The target was a PLAT domain-containing protein from seed plants.

Target sequence: MGTRVNDHHLLFFFALILSSAIVAQSDDCVYTVYVRTGWIMKAGTDSIISLTLYSEDGDYMEISNLETWGGLMEDGHDYFERTNLDIFSGRGRCLKTAVCAMNLTSDGSGPHHGWYCDNVEVTSTGAHISCAQKQFSVGQWIALDSPPYELTAIRNECPSDLKNHRKDQQQQQIPSDLGHLTDT

Starting nanobody, numbered sequentially along the chain: EVQVVESGGGLVQPGGSLRLSCAASGFTLTDTRYALGWYRQAPGNQHERVAIIAGGGTIYYPDSVKGRFTISRDNAKNTGYLQMNSLKSEDTAVYYCATLDLRGYLEKIYYWGQGTQVTVSS

The predicted pose of the binder on its target:
């Protein structure tokens, strides 16, 4: 009566488990993002919200869709509604220094694209990195049809200039008399 | 590299129509990273955005042109258009197309065309 369990399948199964455990212990960081939508009438949005986080050296971690990346609210929750505090958490590449700047962007999609964001708070931690926290005051519309008529809010509170990041030469400057935009 | 080139300006009588074109290269008009906009500057005035289309297709017009101007695109030609109808003398300006890089680093990044003159007069 052979109890022959395929030892190669067991070794393969154990190797797969070990490989999964090793990957789970990689240099990824855990980010938790708290987003407060304002109390102003129609502050909420149906648009897709993305967030890019920057460190002092211009290193960055991009979240192309906060809701699908790390939405933590219950099923059927209406993210980015008026007065909400929405919480997102997920893995991302670790930044070399603490988060000090962000680019908060709406894709302007859906029937209620305008969004009034009050603030964004970010916490981050990793296996070999101290827990860090950063809060960004936003206090503006992120919308095509409300001042400042921008789909992107940028906050740069880094102690140093990001000159090296800007040296990629993709930017084309227009003379200042042409480039004076009131964005109406 | 990202570039836009506009064409189609000219002289037209009040109530007439013009169609401006904006040929894009170095990016795809359907890429949600970018938005394509039309801007104008009349003599003695500040620049004004008159139409914008995001890569996903969301469109906005200010009240000054809503109902008269239509932004569109031909994705196969990677070209944007501004159809201007019911033109008025106050629509006289240099018109520019521009693309905005929505994932621009820590500043707004615009790529501007050279401009095309639109003159509305009898």
């Amino acid at each position: 009566m052979g109890t022959r369990v395929n030892d190669h399948h067991l070794l393969f199964f154990f190797a797969l488990i070990l490989s999964s455990a090793i990957v789970a212990q990689s240099d990824d960081c855990v980010y938790t993002v708290y987003v407060r939508t304002g109390w102003i009438m129609k502050a909420g949005t149906d648009s897709i919200i993305s967030l890019t986080l920057y460190s002092e050296d211009g290193d960055y971690m991009e979240i192309s869709n906060l809701e699908t990346w790390g939405g933590l609210m219950e099923d059927g929750h209406d993210y980015f509604e008026r007065t909400n505090l929405d919480i997102f958490s997920g893995r991302g590449r670790c930044l070399k220094t603490a988060v000090c700047a962000m680019n908060l962007t709406s894709d302007g999609s859906g029937p209620h694209h305008g969004w009034y964001c009050d603030n964004v708070e970010v916490t981050s931690t990793g296996a070999h990195i101290s827990c860090a926290q950063k809060q960004f005051s936003v206090g503006q519309w992120i919308a095509l049809d409300s001042p400042p008529y921008e789909l992107t809010a940028i906050r740069n509170e880094c102690p140093s200039d990001l000159k090296n990041h800007r040296k990629d030469q993709q930017q084309q400057q227009i003379p200042s008399d042409l480039g004076h935009l009131t964005d109406t | 590299e990202v570039q836009v080139v506009e064409s189609g300006g000219g002289l037209v009588q009040p109530g007439g129509s013009l169609r401006l074109s904006c040929a894009a290269s170095g990016f795809t008009l359907t890429d949600t990273r970018y938005a394509l906009g039309w801007y104008r500057q009349a003599p003695g005035n500040q620049h004004e955005r008159v139409a914008i289309i995001a890569g996903g297709g969301t469109i906005y017009y200010p009240d000054s042109v809503k109902g008269r101007f239509t932004i569109s695109r031909d994705n196969a030609k990677n070209t944007g258009y501004l159809q201007m109808n019911s033109l008025k003398s106050e629509d006289t300006a240099v018109y520019y197309c521009a693309t905005l890089d929505l994932r621009g680093y820590l500043e707004k990044i615009y790529y501007w065309g050279q401009g095309t003159q639109v003159t509305v007069s009898s």

Every structure and every effect on binding was computed rather than measured.

The first candidate changed Tyr111 to Leu in the nanobody's CDR3 and was predicted to impair binding. The tyrosine had only grazed the target's Gln170, and the leucine found no steady partner. So small a change in contacts hardly explained the result. The starting design remained the template, the best design so far and the basis for the next swap.

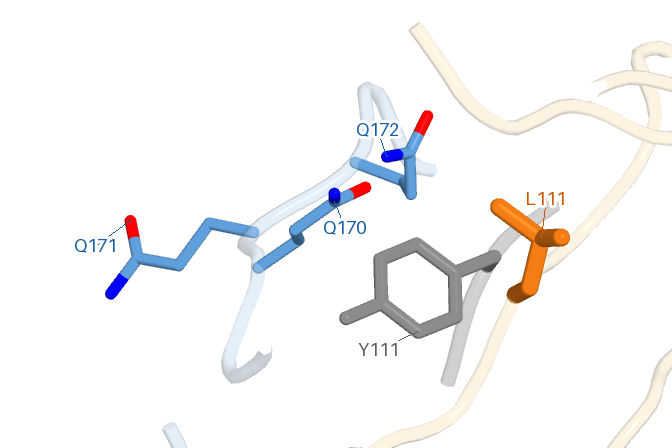
Tyr111 to Leu, with the old side chain in gray, the new one in orange, and target residues Gln170, Gln171 and Gln172 in blue. The close-ups each come from a single predicted structure, whose polar contacts are dashed; the description keeps to bonds found in a majority of the models.

With Ile52 to Arg, in CDR2, the modelled interface deteriorated sharply. Isoleucine had rested against the target's Leu144; arginine kept that contact and added a salt bridge to target Glu150. Fitting a long, charged side chain beside a leucine may have cost more than the salt bridge repaid.

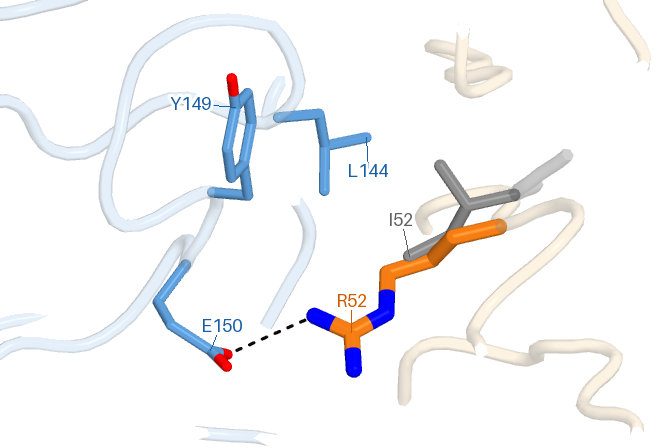
Ile52 to Arg, with target residues Leu144, Tyr149 and Glu150.

Back in CDR3, Tyr111 to Ser left predicted binding about the same, and the template stayed. Serine made no lasting contact, and the binder's Leu106 lost its packing against target Leu162. The tyrosine ring thus seemed dispensable, though it remained unclear why leucine had fared worse than serine.

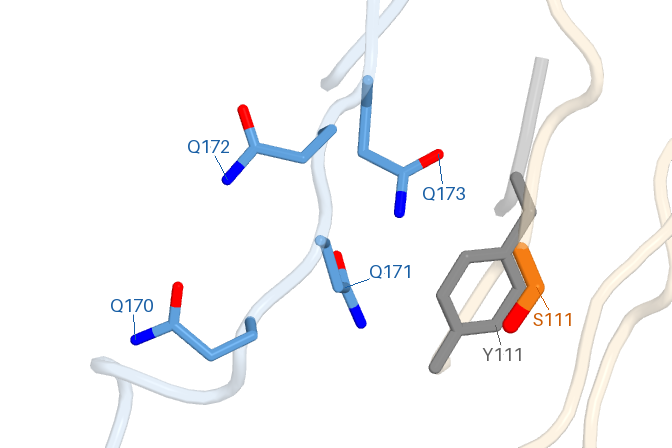
Tyr111 to Ser, with the target's Gln170 through Gln173.

Swapping Tyr105 to Arg, also in CDR3, was predicted to destabilize the complex severely. The tyrosine's backbone had formed a hydrogen bond with target Asn103. The arginine variant could not be placed reliably on the target, so there were no new contacts to interpret.

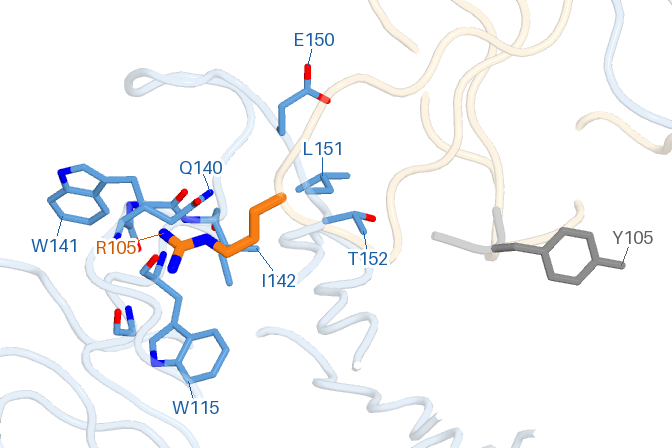
Tyr105 to Arg, laid onto the template's pose, with target residues including Trp141, Glu150, Leu151 and Thr152.

Next door, Leu106 to Tyr was predicted to impair binding greatly. Leucine had nestled among the target's Tyr54, Ala101 and Ile154, and also reached its Leu162. This hydrophobic patch may have had no room for a larger ring with a polar tip, although the variant's pose was too uncertain to confirm that.

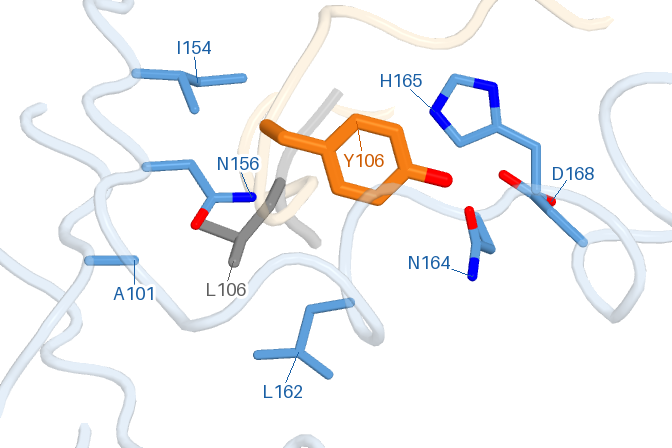
Leu106 to Tyr, with target residues including Ala101, Ile154 and Leu162.

The next candidate took Tyr60 to His in CDR2, and the modelled interface improved. Both rings lay against the target's Leu144 and Asp145, but the pose shifted, and the binder's framework Tyr39 left target Leu181. A smaller ring that could still form hydrogen bonds perhaps suited this partly greasy, partly acidic loop better. This candidate became the template.

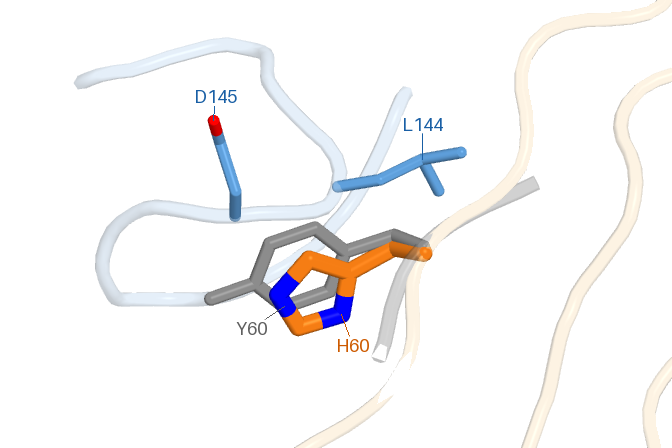
Tyr60 to His, with target residues Leu144 and Asp145.

Glu107 to Leu, in CDR3, was predicted to destabilize the complex. Glutamate had only skimmed the target's Ile154 and Gln169, whereas leucine leaned on target Arg166. The added packing brought no net benefit, possibly because a charged group was better suited to this loosely contacted position.

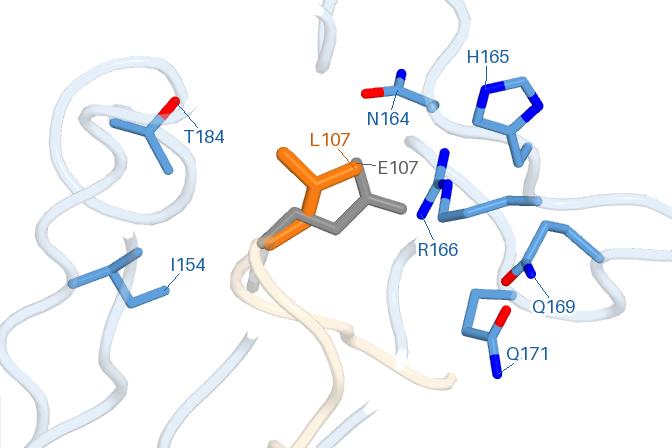
Glu107 to Leu, with target residues including Ile154, Arg166 and Gln169.

The modelled interface also deteriorated with Ala54 to Tyr in CDR2. Alanine had made only glancing contacts, while tyrosine pressed against the target's Leu144 and Leu151. The binder shifted and gained contacts elsewhere, including a hydrogen bond from its Gly104 backbone to target Tyr54. However, its Ile52 lost target Leu144 and its Leu102 lost target Leu151, suggesting that the large ring had displaced the existing partners of those leucines.

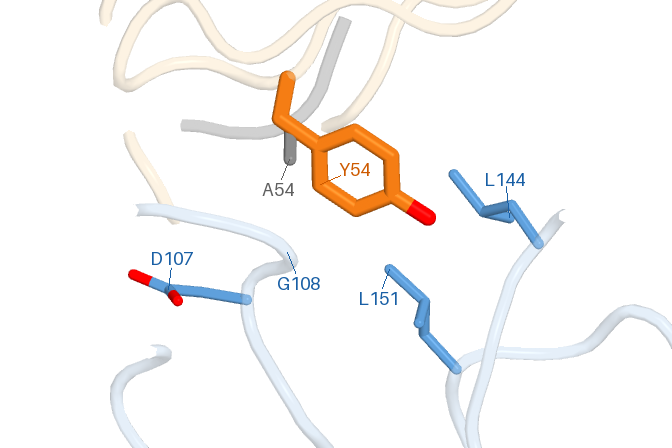
Ala54 to Tyr, with target residues Asp107, Gly108, Leu144 and Leu151.

Changing His60 to Pro was predicted to impair binding severely. Histidine's packing against target Leu144 and Asp145 vanished, and the pose moved. The binder's Ile59 picked up Leu144, but its Arg49 and Thr58 lost hydrogen bonds to the target backbone at Leu144 and Gly108, respectively. Proline restricts the main chain and lacks an amide hydrogen, so it may have distorted this stretch of CDR2.

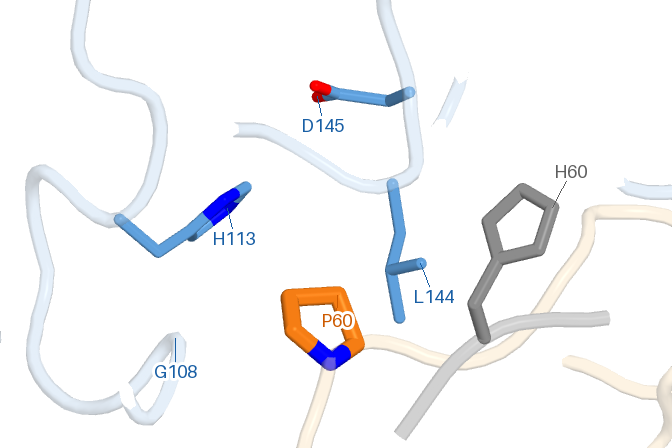
His60 to Pro, with target residues Gly108, His113, Leu144 and Asp145.

Tyr105 to Leu made no appreciable difference to predicted binding and was not carried forward. In the current template, the tyrosine had both packed against and hydrogen-bonded to target Arg166. Leucine gave up those contacts but kept the backbone bond to target Asn103. That bond probably mattered more than the ring, although the arginine candidate had suggested that not every side chain would do.

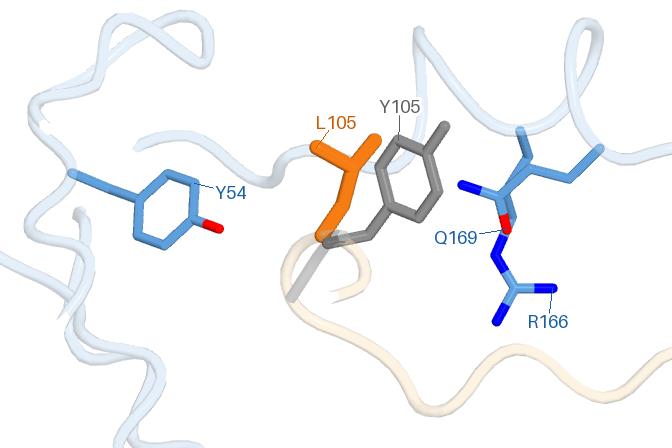
Tyr105 to Leu, with target residues Tyr54, Arg166 and Gln169.

Further along CDR3, Lys108 to Gly was predicted to destabilize the complex. Lysine had lain along target Glu150 and formed a salt bridge with it; glycine merely brushed target Ile154. As the pose shifted, the binder's Thr58 reached target Leu144, but its Leu106 lost target Ala101. Removing the side chain likely cost packing and loosened the loop.

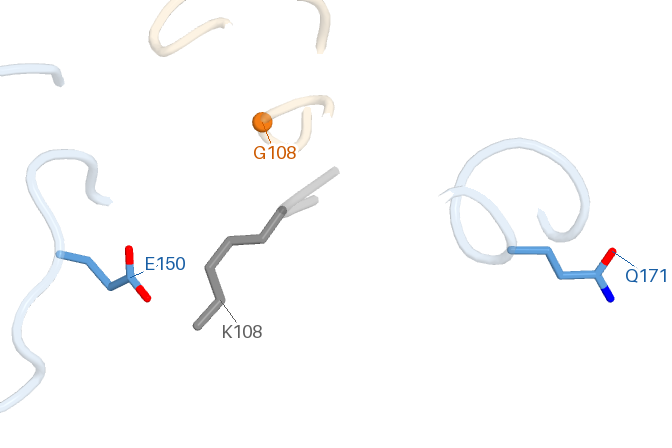
Lys108 to Gly, with target residues Glu150 and Gln171.

With His60 to Leu, the modelled interface deteriorated badly. Leucine still sat against the target's Leu144 and Asp145, and CDR2 even gained backbone hydrogen bonds to target Asp107 and Gly108. The binder's Arg49, however, lost its bond to the backbone of target Tyr149. Packing alone was apparently insufficient here, perhaps because leucine, unlike histidine or tyrosine, offered nothing polar beside the aspartate.

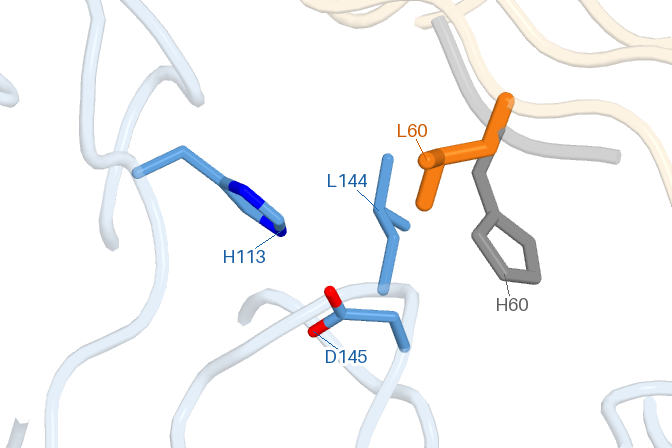
His60 to Leu, with target residues His113, Leu144 and Asp145.

Lys108 to His was predicted to improve binding. The salt bridge to target Glu150 disappeared, but the ring stayed against that residue and also covered the target's Thr152 and Ile154. The pose adjusted, bringing the binder's Thr58 onto target Leu144. Together with the glycine result, this suggested that broad packing counted for more here than charge. His108 joined His60 in the template.

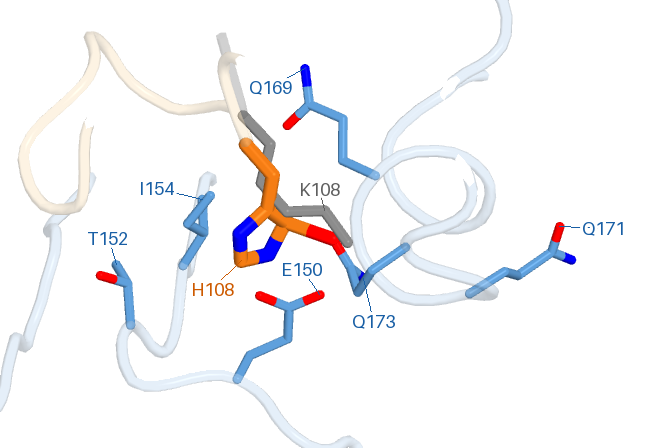
Lys108 to His, with target residues including Glu150, Thr152 and Ile154.

A candidate carrying Leu102 to Trp in CDR3 was predicted to destabilize the complex greatly. Leucine had rested on target Leu151 while its backbone bonded to the target's Thr105 and Thr152. Tryptophan kept all of this, adding a backbone bond to target Asn103 and packing against target Thr105 and Glu150. These contacts did not explain the loss, though the accompanying shift in pose hinted that the bulky ring strained the fit.

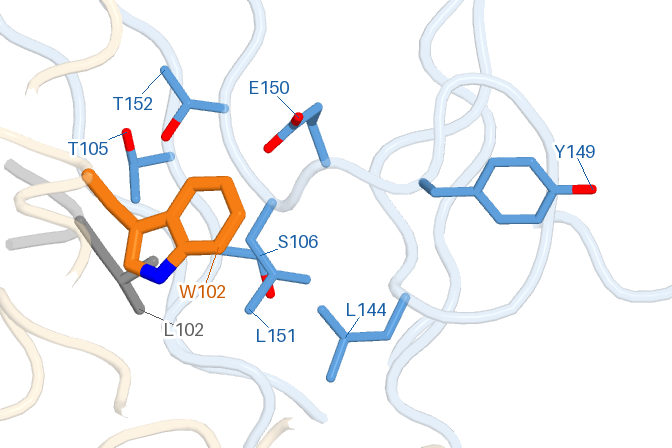
Leu102 to Trp, with target residues including Thr105, Glu150, Leu151 and Thr152.

In CDR2, Gly56 to Ser was predicted to stabilize the complex. Glycine had scarcely reached the target's Asp107 and Ser109. With a shift in pose, serine hydrogen-bonded to the backbone of Asp107 and settled against Ser109. A short hydroxyl side chain plausibly matched this polar loop without crowding it, and the swap was kept.

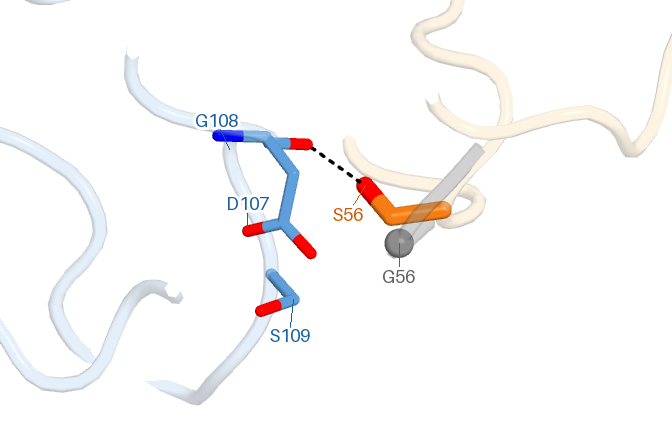
Gly56 to Ser, with target residues Asp107, Gly108 and Ser109.

The best design overall therefore combined Tyr60 to His, Lys108 to His and Gly56 to Ser. It was predicted to bind far better than the starting nanobody, and its interface was modelled with confidence.

Final sequence: EVQVVESGGGLVQPGGSLRLSCAASGFTLTDTRYALGWYRQAPGNQHERVAIIAGSGTIHYPDSVKGRFTISRDNAKNTGYLQMNSLKSEDTAVYYCATLDLRGYLEHIYYWGQGTQVTVSS

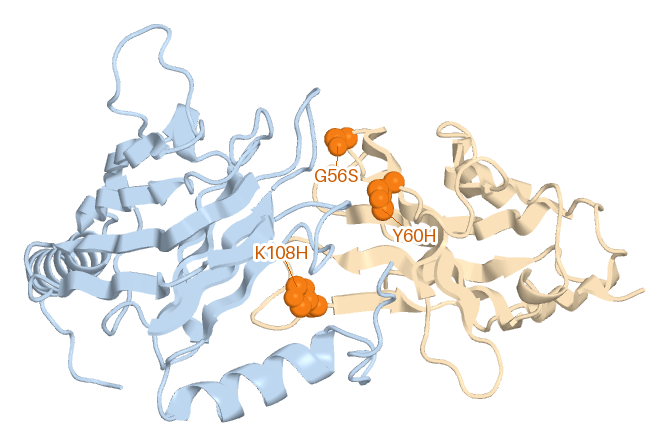
The final complex, with the target in pale blue, the binder in pale orange, and the side chains that differ from the start as orange spheres.

So what did this target want from a binder? In CDR3, the predictions favored leucines at 102 and 106, the first against target Leu151 and the second on the target's Tyr54, Ala101 and Ile154 patch, along with a broadly packing histidine at 108. Position 105 accepted tyrosine or leucine. In the final model, the loop's backbone bonded to target Asn103, Thr105 and Thr152, while its Arg103, never varied, paired with target Glu62.

In CDR2, the predictions favored hydrophobic isoleucine at 52 and a compact polar ring at 60, both against target Leu144, plus a small hydrogen-bonding side chain at 56. The binder's Thr58 and framework Arg49 held the target backbone nearby. The predictions argued against arginine at 52 or 105, bulky aromatics at 54, 102 or 106, proline at 60, glycine at 108, and leucine at 60, 107 or 111. Overall, they favored side chains that fitted the available space and polarity over those that simply added contacts.